Nanobody design against a Bacteroidota calcineurin-like phosphoesterase domain-containing protein

Target sequence: MIAGKTKFLCLNTNALESDYSNPVPDFSFIEQERQKDITRFEQTVVVMHARPTSDQFNNNVASVFQYSIKQFPNLLYCTNGHDHIYQKEDIFKDGIIYYGTPNIGKRQFLIFTITKDHYTHELVSY

Starting nanobody (VHH) sequence: DVQLVESGGGLVQPGGSLRLSCAASESNFRYNIMAWYRQGPGEQRELVAVIFPSGNAWYADSVKGRFTISRDNAKNMVYLLMSNLRPEDTAVYYCNRLLARPWGQGTQVTVSS

Computed backbone of the complex, before any changes:
């Protein structure tokens, strides 16, 4: 999905859905999306289910996943929903922050404001 | 239903070099993400190197700077150039699409003085 000049790469990373015919993460899909519409976006945000290091991520390929998403133009940040709590972590010590989003049952949500080459975030309680 | 034939293994002295080859039999090879794995005696199979359709490559830390993965899309071939080999590189080496099955027969690499 592209909004303005930002590509939102939405990935299934739940390893419980993986099998040999349909591996998760789907690296073929990631590579196809990397090559698709290359003139229509200048920066990237990754949205995923389970984050690297979580028990439902296929951690045997975590560093290949990191490598593959970093091949996208100007990866700004990643976000995941699986853990249902707010988290902020530079998982790989590479400057890419992974934001865990709370569920609506906690009366919290995240807002991201994206500009060229930059973003801010805000955790909102209600 | 992809057939994969690994070759080029053998016995080599520490510090030596070997080039492994993987022949794939499919028409869509150029779109596949290809990988080399290895399995040492009594060990689990581990990912060694990955090559993307673009030619971009990822390497496990244990082989970075010593191994080079490459591909020839016209010939449906993947290669693993192994340099400065160490005894701990002794394993059966397997080629496959990343995260795919089934496995081929593999090719044995033995690094021993």
């Amino acid at each position: 999905m592209i909004a303005g000049k930002t590509k939102f790469l939405c990935l299934n990373t739940n390893a419980l859905e993986s099998d040999y015919s349909n591996p998760v993460p789907d690296f073929s899909f990631i590579e196809q999306e990397r090559q698709k519409d290359i003139t229509r976006f200048e920066q990237t945000v990754v949205v995923m289910h389970a984050r690297p290091t979580s028990d439902q991520f296929n951690n045997n390929v975590a560093s290949v996943f990191q490598y593959s998403i970093k091949q996208f133009p100007n990866l700004l940040y990643c976000t995941n929903g699986h853990d249902h709590i707010y988290q902020k972590e530079d998982i790989f010590k590479d400057g890419i922050i992974y934001y865990g989003t709370p569920n609506i049952g906690k009366r919290q949500f995240l807002i991201f404001t994206i500009t060229k080459d930059h973003y801010t975030h805000e955790l909102v309680s209600y | 239903d992809v057939q994969l034939v690994e070759s080029g293994g053998g016995l080599v002295q520490p510090g030596g070099s070997l080039r492994l080859s993987c022949a794939a039999s499919e028409s869509n090879f150029r779109y596949n993400i290809m990988a080399w794995y290895r399995q040492g005696p009594g060990e689990q199979r581990e990912l060694v190197a990955v090559i993307f359709p673009s030619g971009n490559a990822w390497y496990a830390d244990s082989v970075k700077g010593r191994f080079t993965i490459s591909r020839d899309n016209a010939k449906n071939m993947v290669y693993l150039l192994m340099s400065n080999l160490r005894p701990e590189d002794t394993a059966v080496y397997y080629c496959n699409r990343l995260l795919a099955r089934p496995w081929g027969q593999g090719t044995q690499v033995t690094v021993s003085s």

The target site combines helical residues (F27, S28, E31, Q35, S63, V64, Y67, S68) with loop residues (Y20, P23, V24, P25, N58, N60, V61). The binder's CDR2 lies against target E31 and the S63 to Y67 stretch, CDR3 meets target Y20, P23 and F27, and CDR1 also touches F27. Numbering is sequential along each chain, not by an antibody scheme.

None of these binders has been made or tested; all structures and binding effects are predictions. Each trial alters the template, the best design so far, which stays unchanged unless stated.

Trial 1. The replacements are I33->W in CDR1 and R101->L in CDR3. I33 rests on target F27, while R101 lies against target Y20 and hydrogen-bonds to it. Predicted affinity falls sharply relative to the template. No reliable binding arrangement emerges. Tryptophan may be too large beside F27, and leucine cannot make arginine's hydrogen bond, but the two effects cannot be separated.

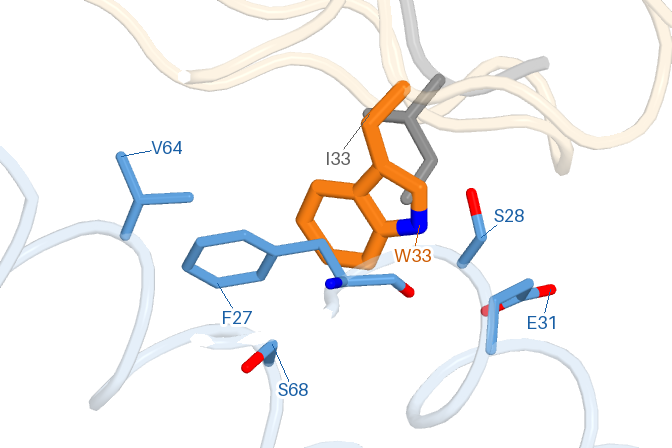
I33->W near target F27, S28, E31, V64 and S68, with the old side chain gray, the new one orange and target residues blue. Only one of the repeated predictions is pictured each time, with dashes for its possible hydrogen bonds; the description keeps to bonds found in a majority of the models.

Trial 2. V50->G in CDR2, where valine contacts target V64, comes with R101->N at the target Y20 contact. The binder ends up binding much worse in the prediction, and cannot be placed with confidence. Glycine removes a hydrophobic side chain and may loosen the strand, while asparagine probably lacks arginine's reach.

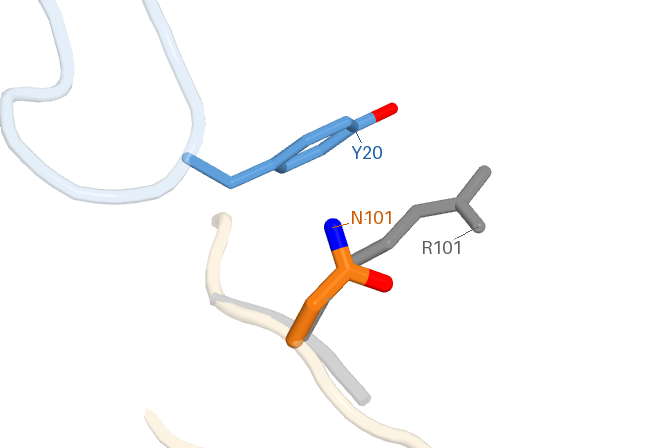
R101->N near target Y20, with the variant laid onto the earlier design's pose.

Trial 3. L98->K and L99->D change neighboring CDR3 leucines that both touch target F27, with L99 also against target P23. The predicted effect on binding is strongly unfavorable. The model finds no dependable complex. A likely cause is the cost of stripping water from charged groups to bury them against nonpolar rings.

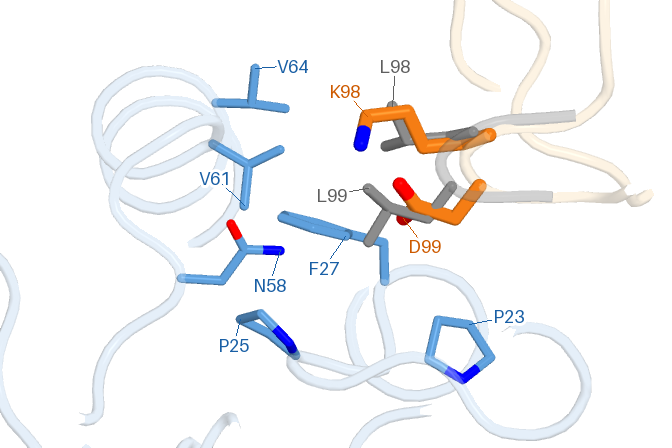
L98->K and L99->D near target P23, P25, F27 and V61, with the variant laid onto the earlier design's pose.

Trial 4. V50->S, at the target V64 contact, is paired with L99->D, beside target P23 and F27. This variant is expected to bind far less tightly than the template. Its placement is uncertain. Both replacements exchange a hydrophobic side chain for a short polar one, and either could account for the loss.

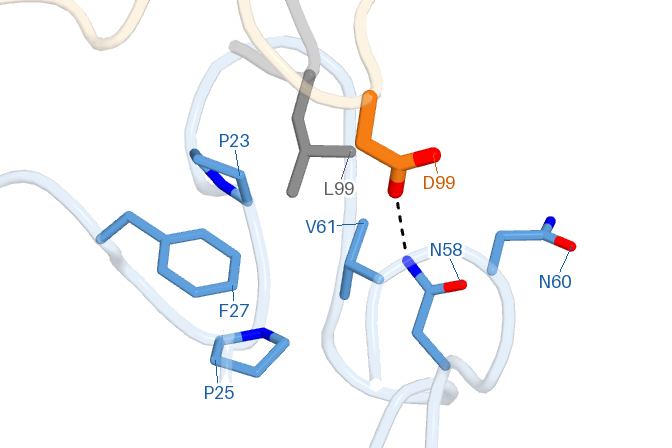
L99->D near target P23, P25, F27, N58, N60 and V61.

Trial 5. A57->S changes a CDR2 residue whose backbone hydrogen-bonds to target Y67, and L99->Q changes the leucine on target P23 and F27. Carrying both, the binder is predicted to bind better and becomes the template. S57 keeps the backbone bond, and Q99 touches the same two rings. Glutamine is uncharged and long enough to lay its methylenes against them, which may be why it fits. The unchanged contacts explain neither the gain nor which replacement supplies it.

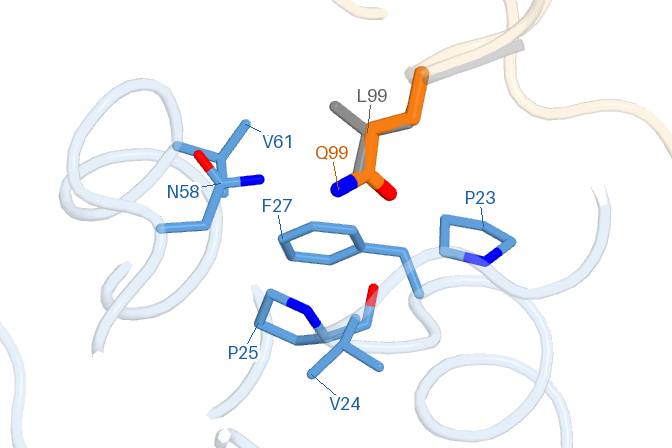
L99->Q near target P23, V24, P25, F27, N58 and V61.

Trial 6. F52->T and P53->R are both in CDR2. F52 sits against target E31 and Y67, whereas P53 only grazes E31. Computed affinity drops steeply, and no trustworthy pose results. Arginine might in principle pair with the glutamate, but any such benefit seems outweighed by its bulk or by loss of the phenyl ring.

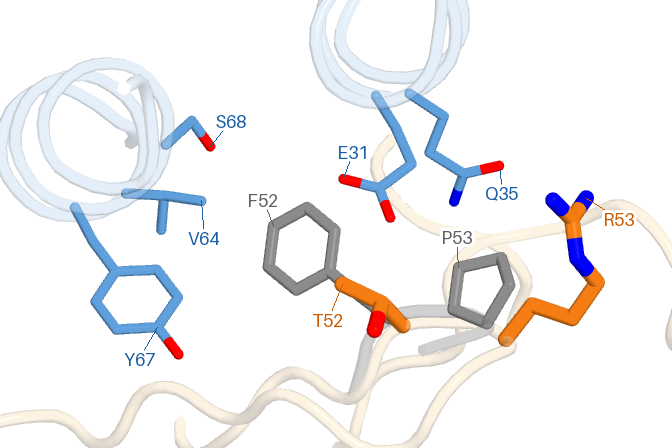
F52->T and P53->R near target E31, Q35, V64, Y67 and S68, with the variant laid onto the earlier design's pose.

Trial 7. N56->S shortens a CDR2 side chain that leans on target Y67. The binder ends up with weaker predicted binding. S56 still touches Y67 and adds a hydrogen bond to target Q71, so the contacts do not explain the decline. An extra bond can be worth little when water competes for the same groups.

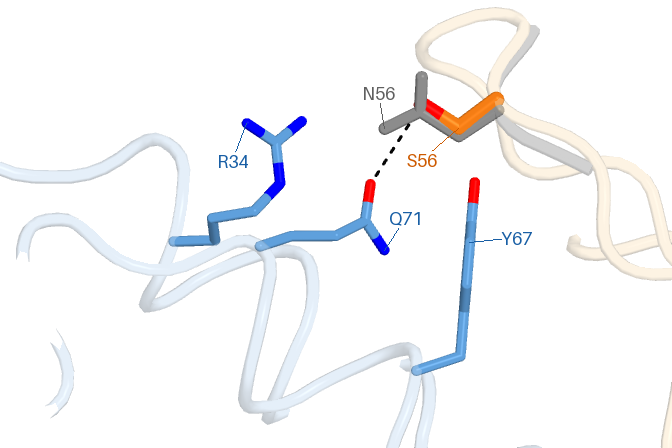
N56->S near target R34, Y67 and Q71.

Trial 8. V50->A trims a valine that now only brushes target V64, and L98->M replaces a leucine on target F27. The pair is predicted to be highly unfavorable, with no well-defined complex. Both side chains remain nonpolar, which suggests that shape matters at one or both positions. Valine may support the CDR2 strand, and flexible methionine may fit F27 less snugly than leucine.

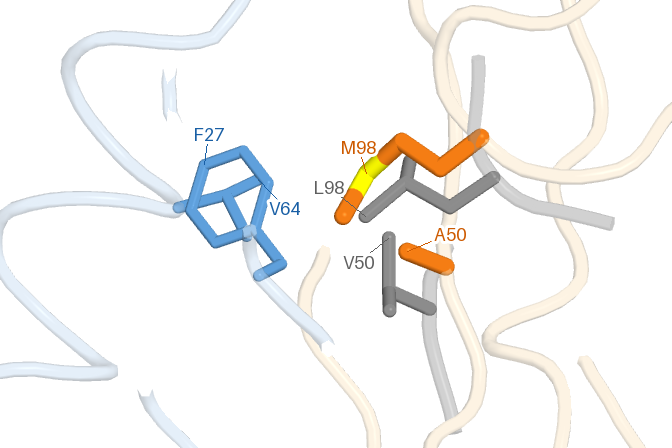
L98->M and V50->A near target F27 and V64.

Trial 9. R101->H alone changes the residue that both lies on target Y20 and hydrogen-bonds to it. The variant should, by prediction, bind less tightly than the template. H101 stays against Y20 but loses the bond, while binder N56 gains one to target Q71. Arginine's long, flat-ended side chain probably serves the tyrosine in both ways better than a short ring can.

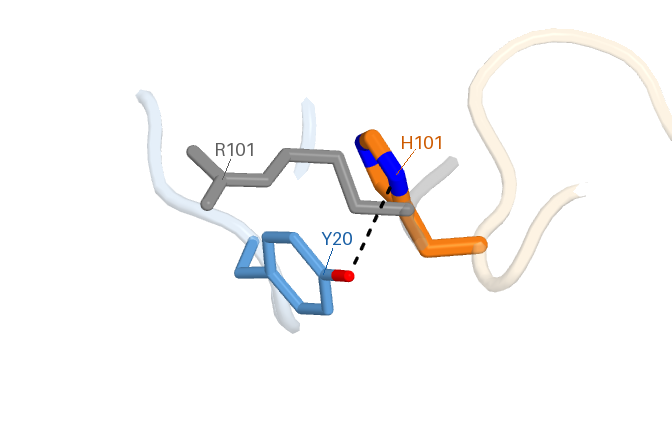
R101->H near target Y20.

Trial 10. Y31->N changes a CDR1 residue with no persistent target contact, and P53->T replaces the proline that grazes target E31. With these, the binder is predicted to bind better and becomes the template. Binder N31 stays clear of the target. T53 presses against target E31 and hydrogen-bonds to it through both backbone and side chain. Binder S54 gains a backbone bond to E31, and N56 loses its packing on target Y67. Threonine offers a backbone NH and a hydroxyl that proline lacks, a plausible source of the gain, although Y31->N may contribute.

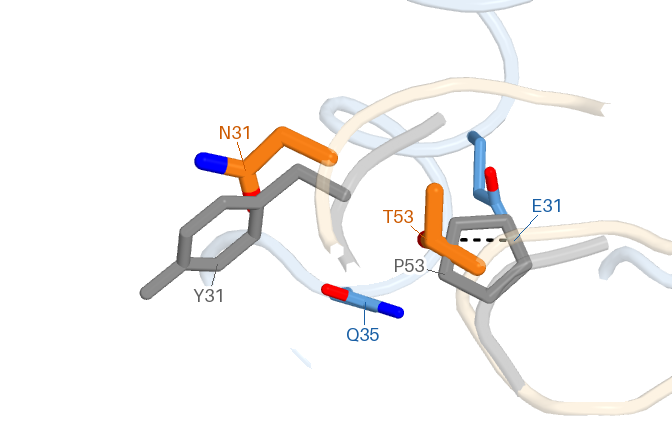
P53->T and Y31->N, with target E31 and Q35 drawn.

Trial 11. I33->A alone cuts back the CDR1 side chain on target F27. Modelled affinity decreases greatly. A33 touches target E31 instead, and binder S54 loses its backbone and side-chain bonds to E31. New contacts appear, from binder N32, F52 and T53 to target S28, S68 and R34 respectively, without compensating. Isoleucine seems to be the right size to cover F27 and keep the neighboring loop seated.

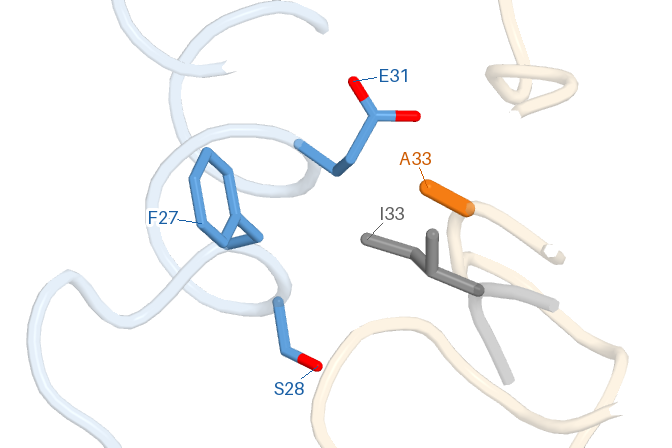
I33->A near target F27, S28 and E31.

Trial 12. S57->T alters the residue whose backbone bonds to target Y67, and Q99->D the one on target P23 and F27. The binder ends up binding far worse in the model. T57 keeps the backbone bond, but D99 leaves both rings and hydrogen-bonds to target N58. All three variants with D99 fare very poorly, suggesting that a short, charged side chain does not suit this patch, though each carries a second replacement.

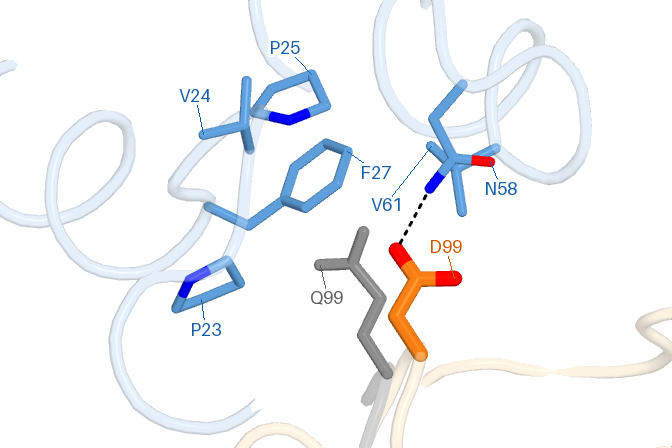
Q99->D near target P23, V24, P25, F27, N58 and V61.

Trial 13. S57->N comes with W58->F in CDR2. S57 makes the backbone bond to target Y67, and W58 spans target S63, V64 and Y67. The computed effect on binding is unfavorable. F58 reaches the same three residues, but N57 loses the bond and hardly meets Y67, while binder S54 gains a bond to target R34. The lost backbone bond or the smaller ring could be responsible.

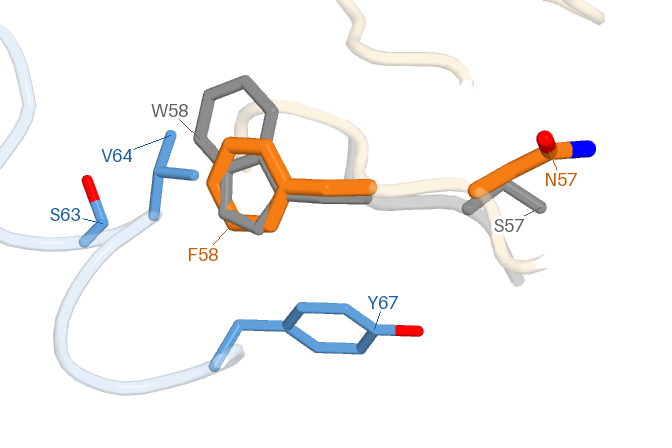
W58->F and S57->N near target S63, V64 and Y67.

Trial 14. F52->D replaces the ring against target E31 and Y67, and S54->N replaces a CDR2 serine bonded to E31 through backbone and side chain. This variant is expected to bind much less tightly than the template. It adopts a different pose, with D52 bonded to target S63 and N54 making no lasting contact. Losing the ring and placing a negative charge near E31 may drive the move, though N54 could share the blame.

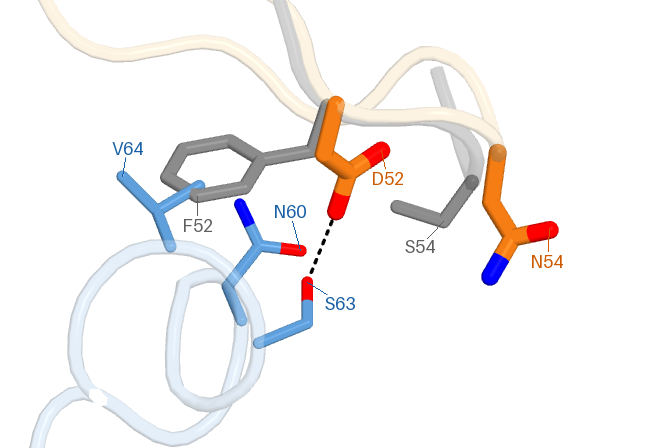
F52->D and S54->N near target N60, S63 and V64, with the old binder laid onto the new pose.

Trial 15. I33->Y, at the target F27 contact, is combined with R101->Q, at target Y20. Carrying these, the binder is predicted to bind far worse than the template, and its position is unresolved. Tyrosine may crowd F27, as tryptophan might, and glutamine lacks arginine's length and charge. Neither aromatic is tried alone at position 33, so crowding remains an inference.

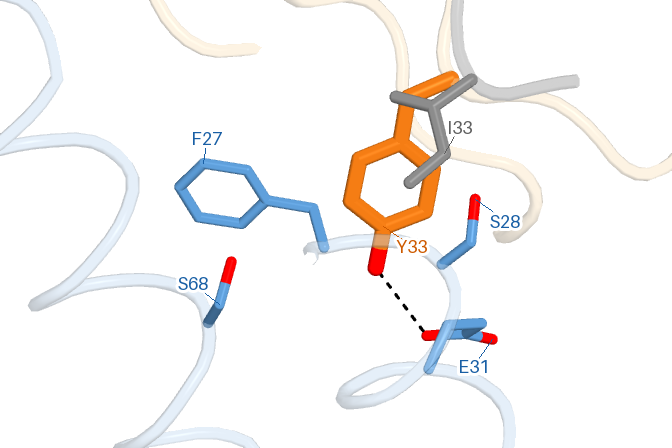
I33->Y near target F27, S28, E31 and S68.

Trial 16. S54->M alone replaces the serine whose backbone and hydroxyl bond to target E31. Predicted affinity increases, and this variant becomes the template. M54 keeps the backbone bond, gives up the side-chain bond and reaches across to target Q35. Binder N56 also gains a hydrogen bond to target Y67. The hydroxyl appears dispensable, and methionine's longer side chain probably helps by covering more of the helix.

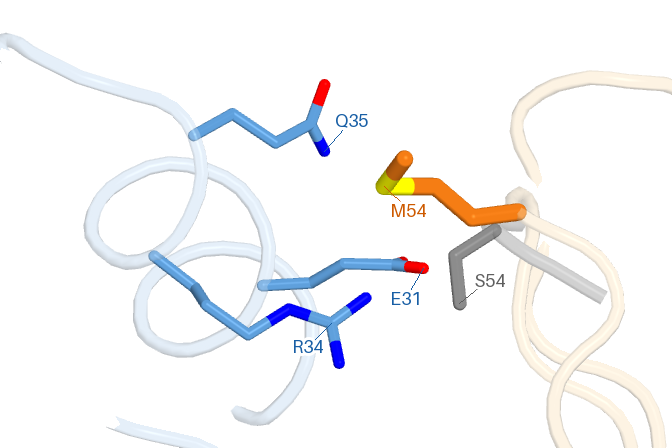
S54->M near target E31, R34 and Q35.

Trial 17. W58->M replaces the tryptophan that covers target S63, V64 and Y67 and, in this template, hydrogen-bonds to S63. The binder ends up binding worse by prediction. M58 touches all three residues but lacks the bond, and binder Q99 picks up target V61. Together with the F58 variant, this suggests that the helix prefers the broad indole ring and its NH donor.

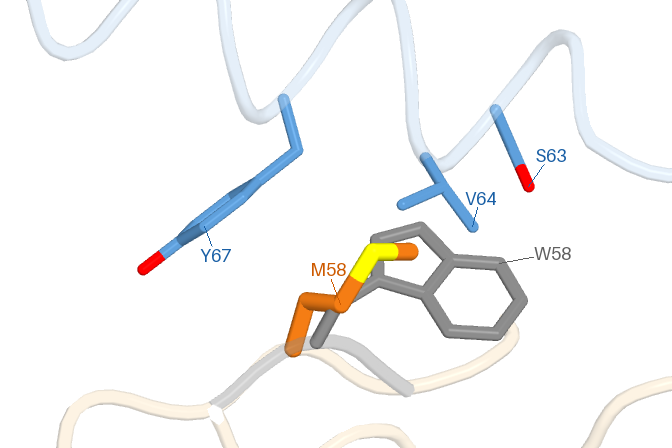
W58->M near target S63, V64 and Y67.

Trial 18. N56->F replaces the asparagine bonded to target Y67, and A100->S changes a CDR3 residue that just reaches target Y20. The pair is predicted to be unfavorable. F56 lies against target R34 and Y67 without the bond, S100 remains marginal, and binder M54 adds packing on target E31. The extra surface apparently does not repay the lost bond, although S100 may have its own cost.

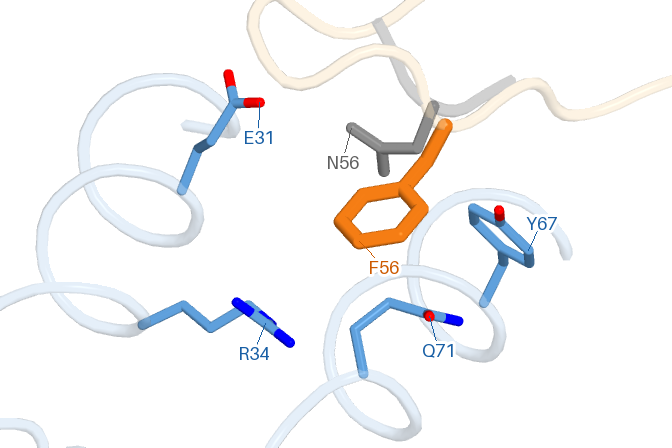
N56->F near target E31, R34, Y67 and Q71.

Trial 19. N56->T, at the bond to target Y67, comes with A100->P, at the light contact with target Y20. The variant should bind far less tightly than the template, according to the model. T56 loses the bond and scarcely touches Y67, and P100 stays marginal. Binder M54 gains packing on target E31, but T53 loses it, W58 loses its bond to target S63, and Q99 leaves target F27. Proline may distort CDR3 and threonine may unsettle CDR2, but their shares are unknown.

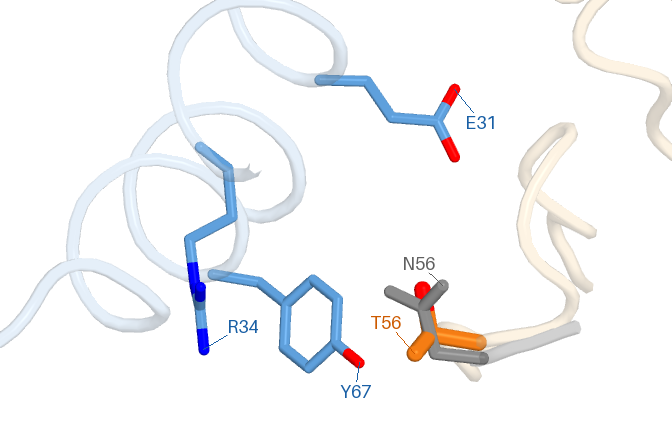
N56->T near target E31, R34 and Y67.

The best design is the trial 16 variant, carrying Y31->N, P53->T, S54->M, A57->S and L99->Q. It has a confidently modelled interface and is predicted to bind far better than the start.

Final sequence: DVQLVESGGGLVQPGGSLRLSCAASESNFRNNIMAWYRQGPGEQRELVAVIFTMGNSWYADSVKGRFTISRDNAKNMVYLLMSNLRPEDTAVYYCNRLQARPWGQGTQVTVSS

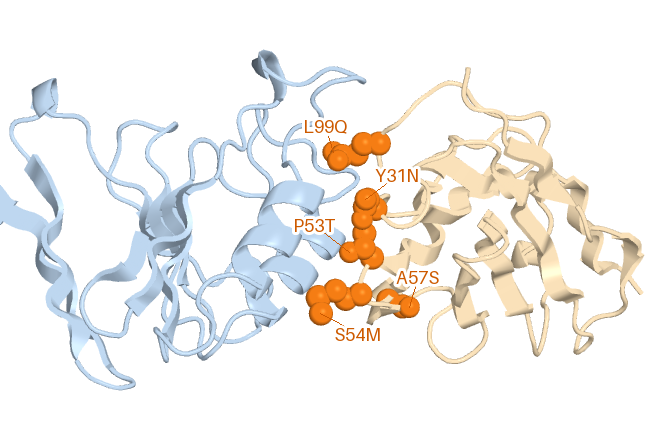
The whole final complex, with the target pale blue, the binder pale orange and side chains that differ from the start as orange spheres.

Against this target, the predictions favor a binder that covers target F27 with medium-sized, uncharged side chains: I33, L98 and Q99, the last also meeting target P23. Along the target's S63 to Y67 helix, they favor aromatic F52 and W58, an asparagine at 56 and a small residue at 57 whose backbone bonds to Y67. Target E31 is best served by backbone donors at binder positions 53 and 54 and the T53 hydroxyl, with M54 extending to target Q35. Target Y20 is best matched by R101.

The predictions disfavor shrinking I33 or exchanging N56, W58 or R101 for the residues tried, each supported by a single replacement. On the weaker evidence of paired replacements, they also disfavor aromatics at 33, charges at 98 and 99, smaller residues at 50, loss of the ring at 52 and proline at 100. New hydrogen bonds at the edge of the site do not make up for losing these central contacts in the models.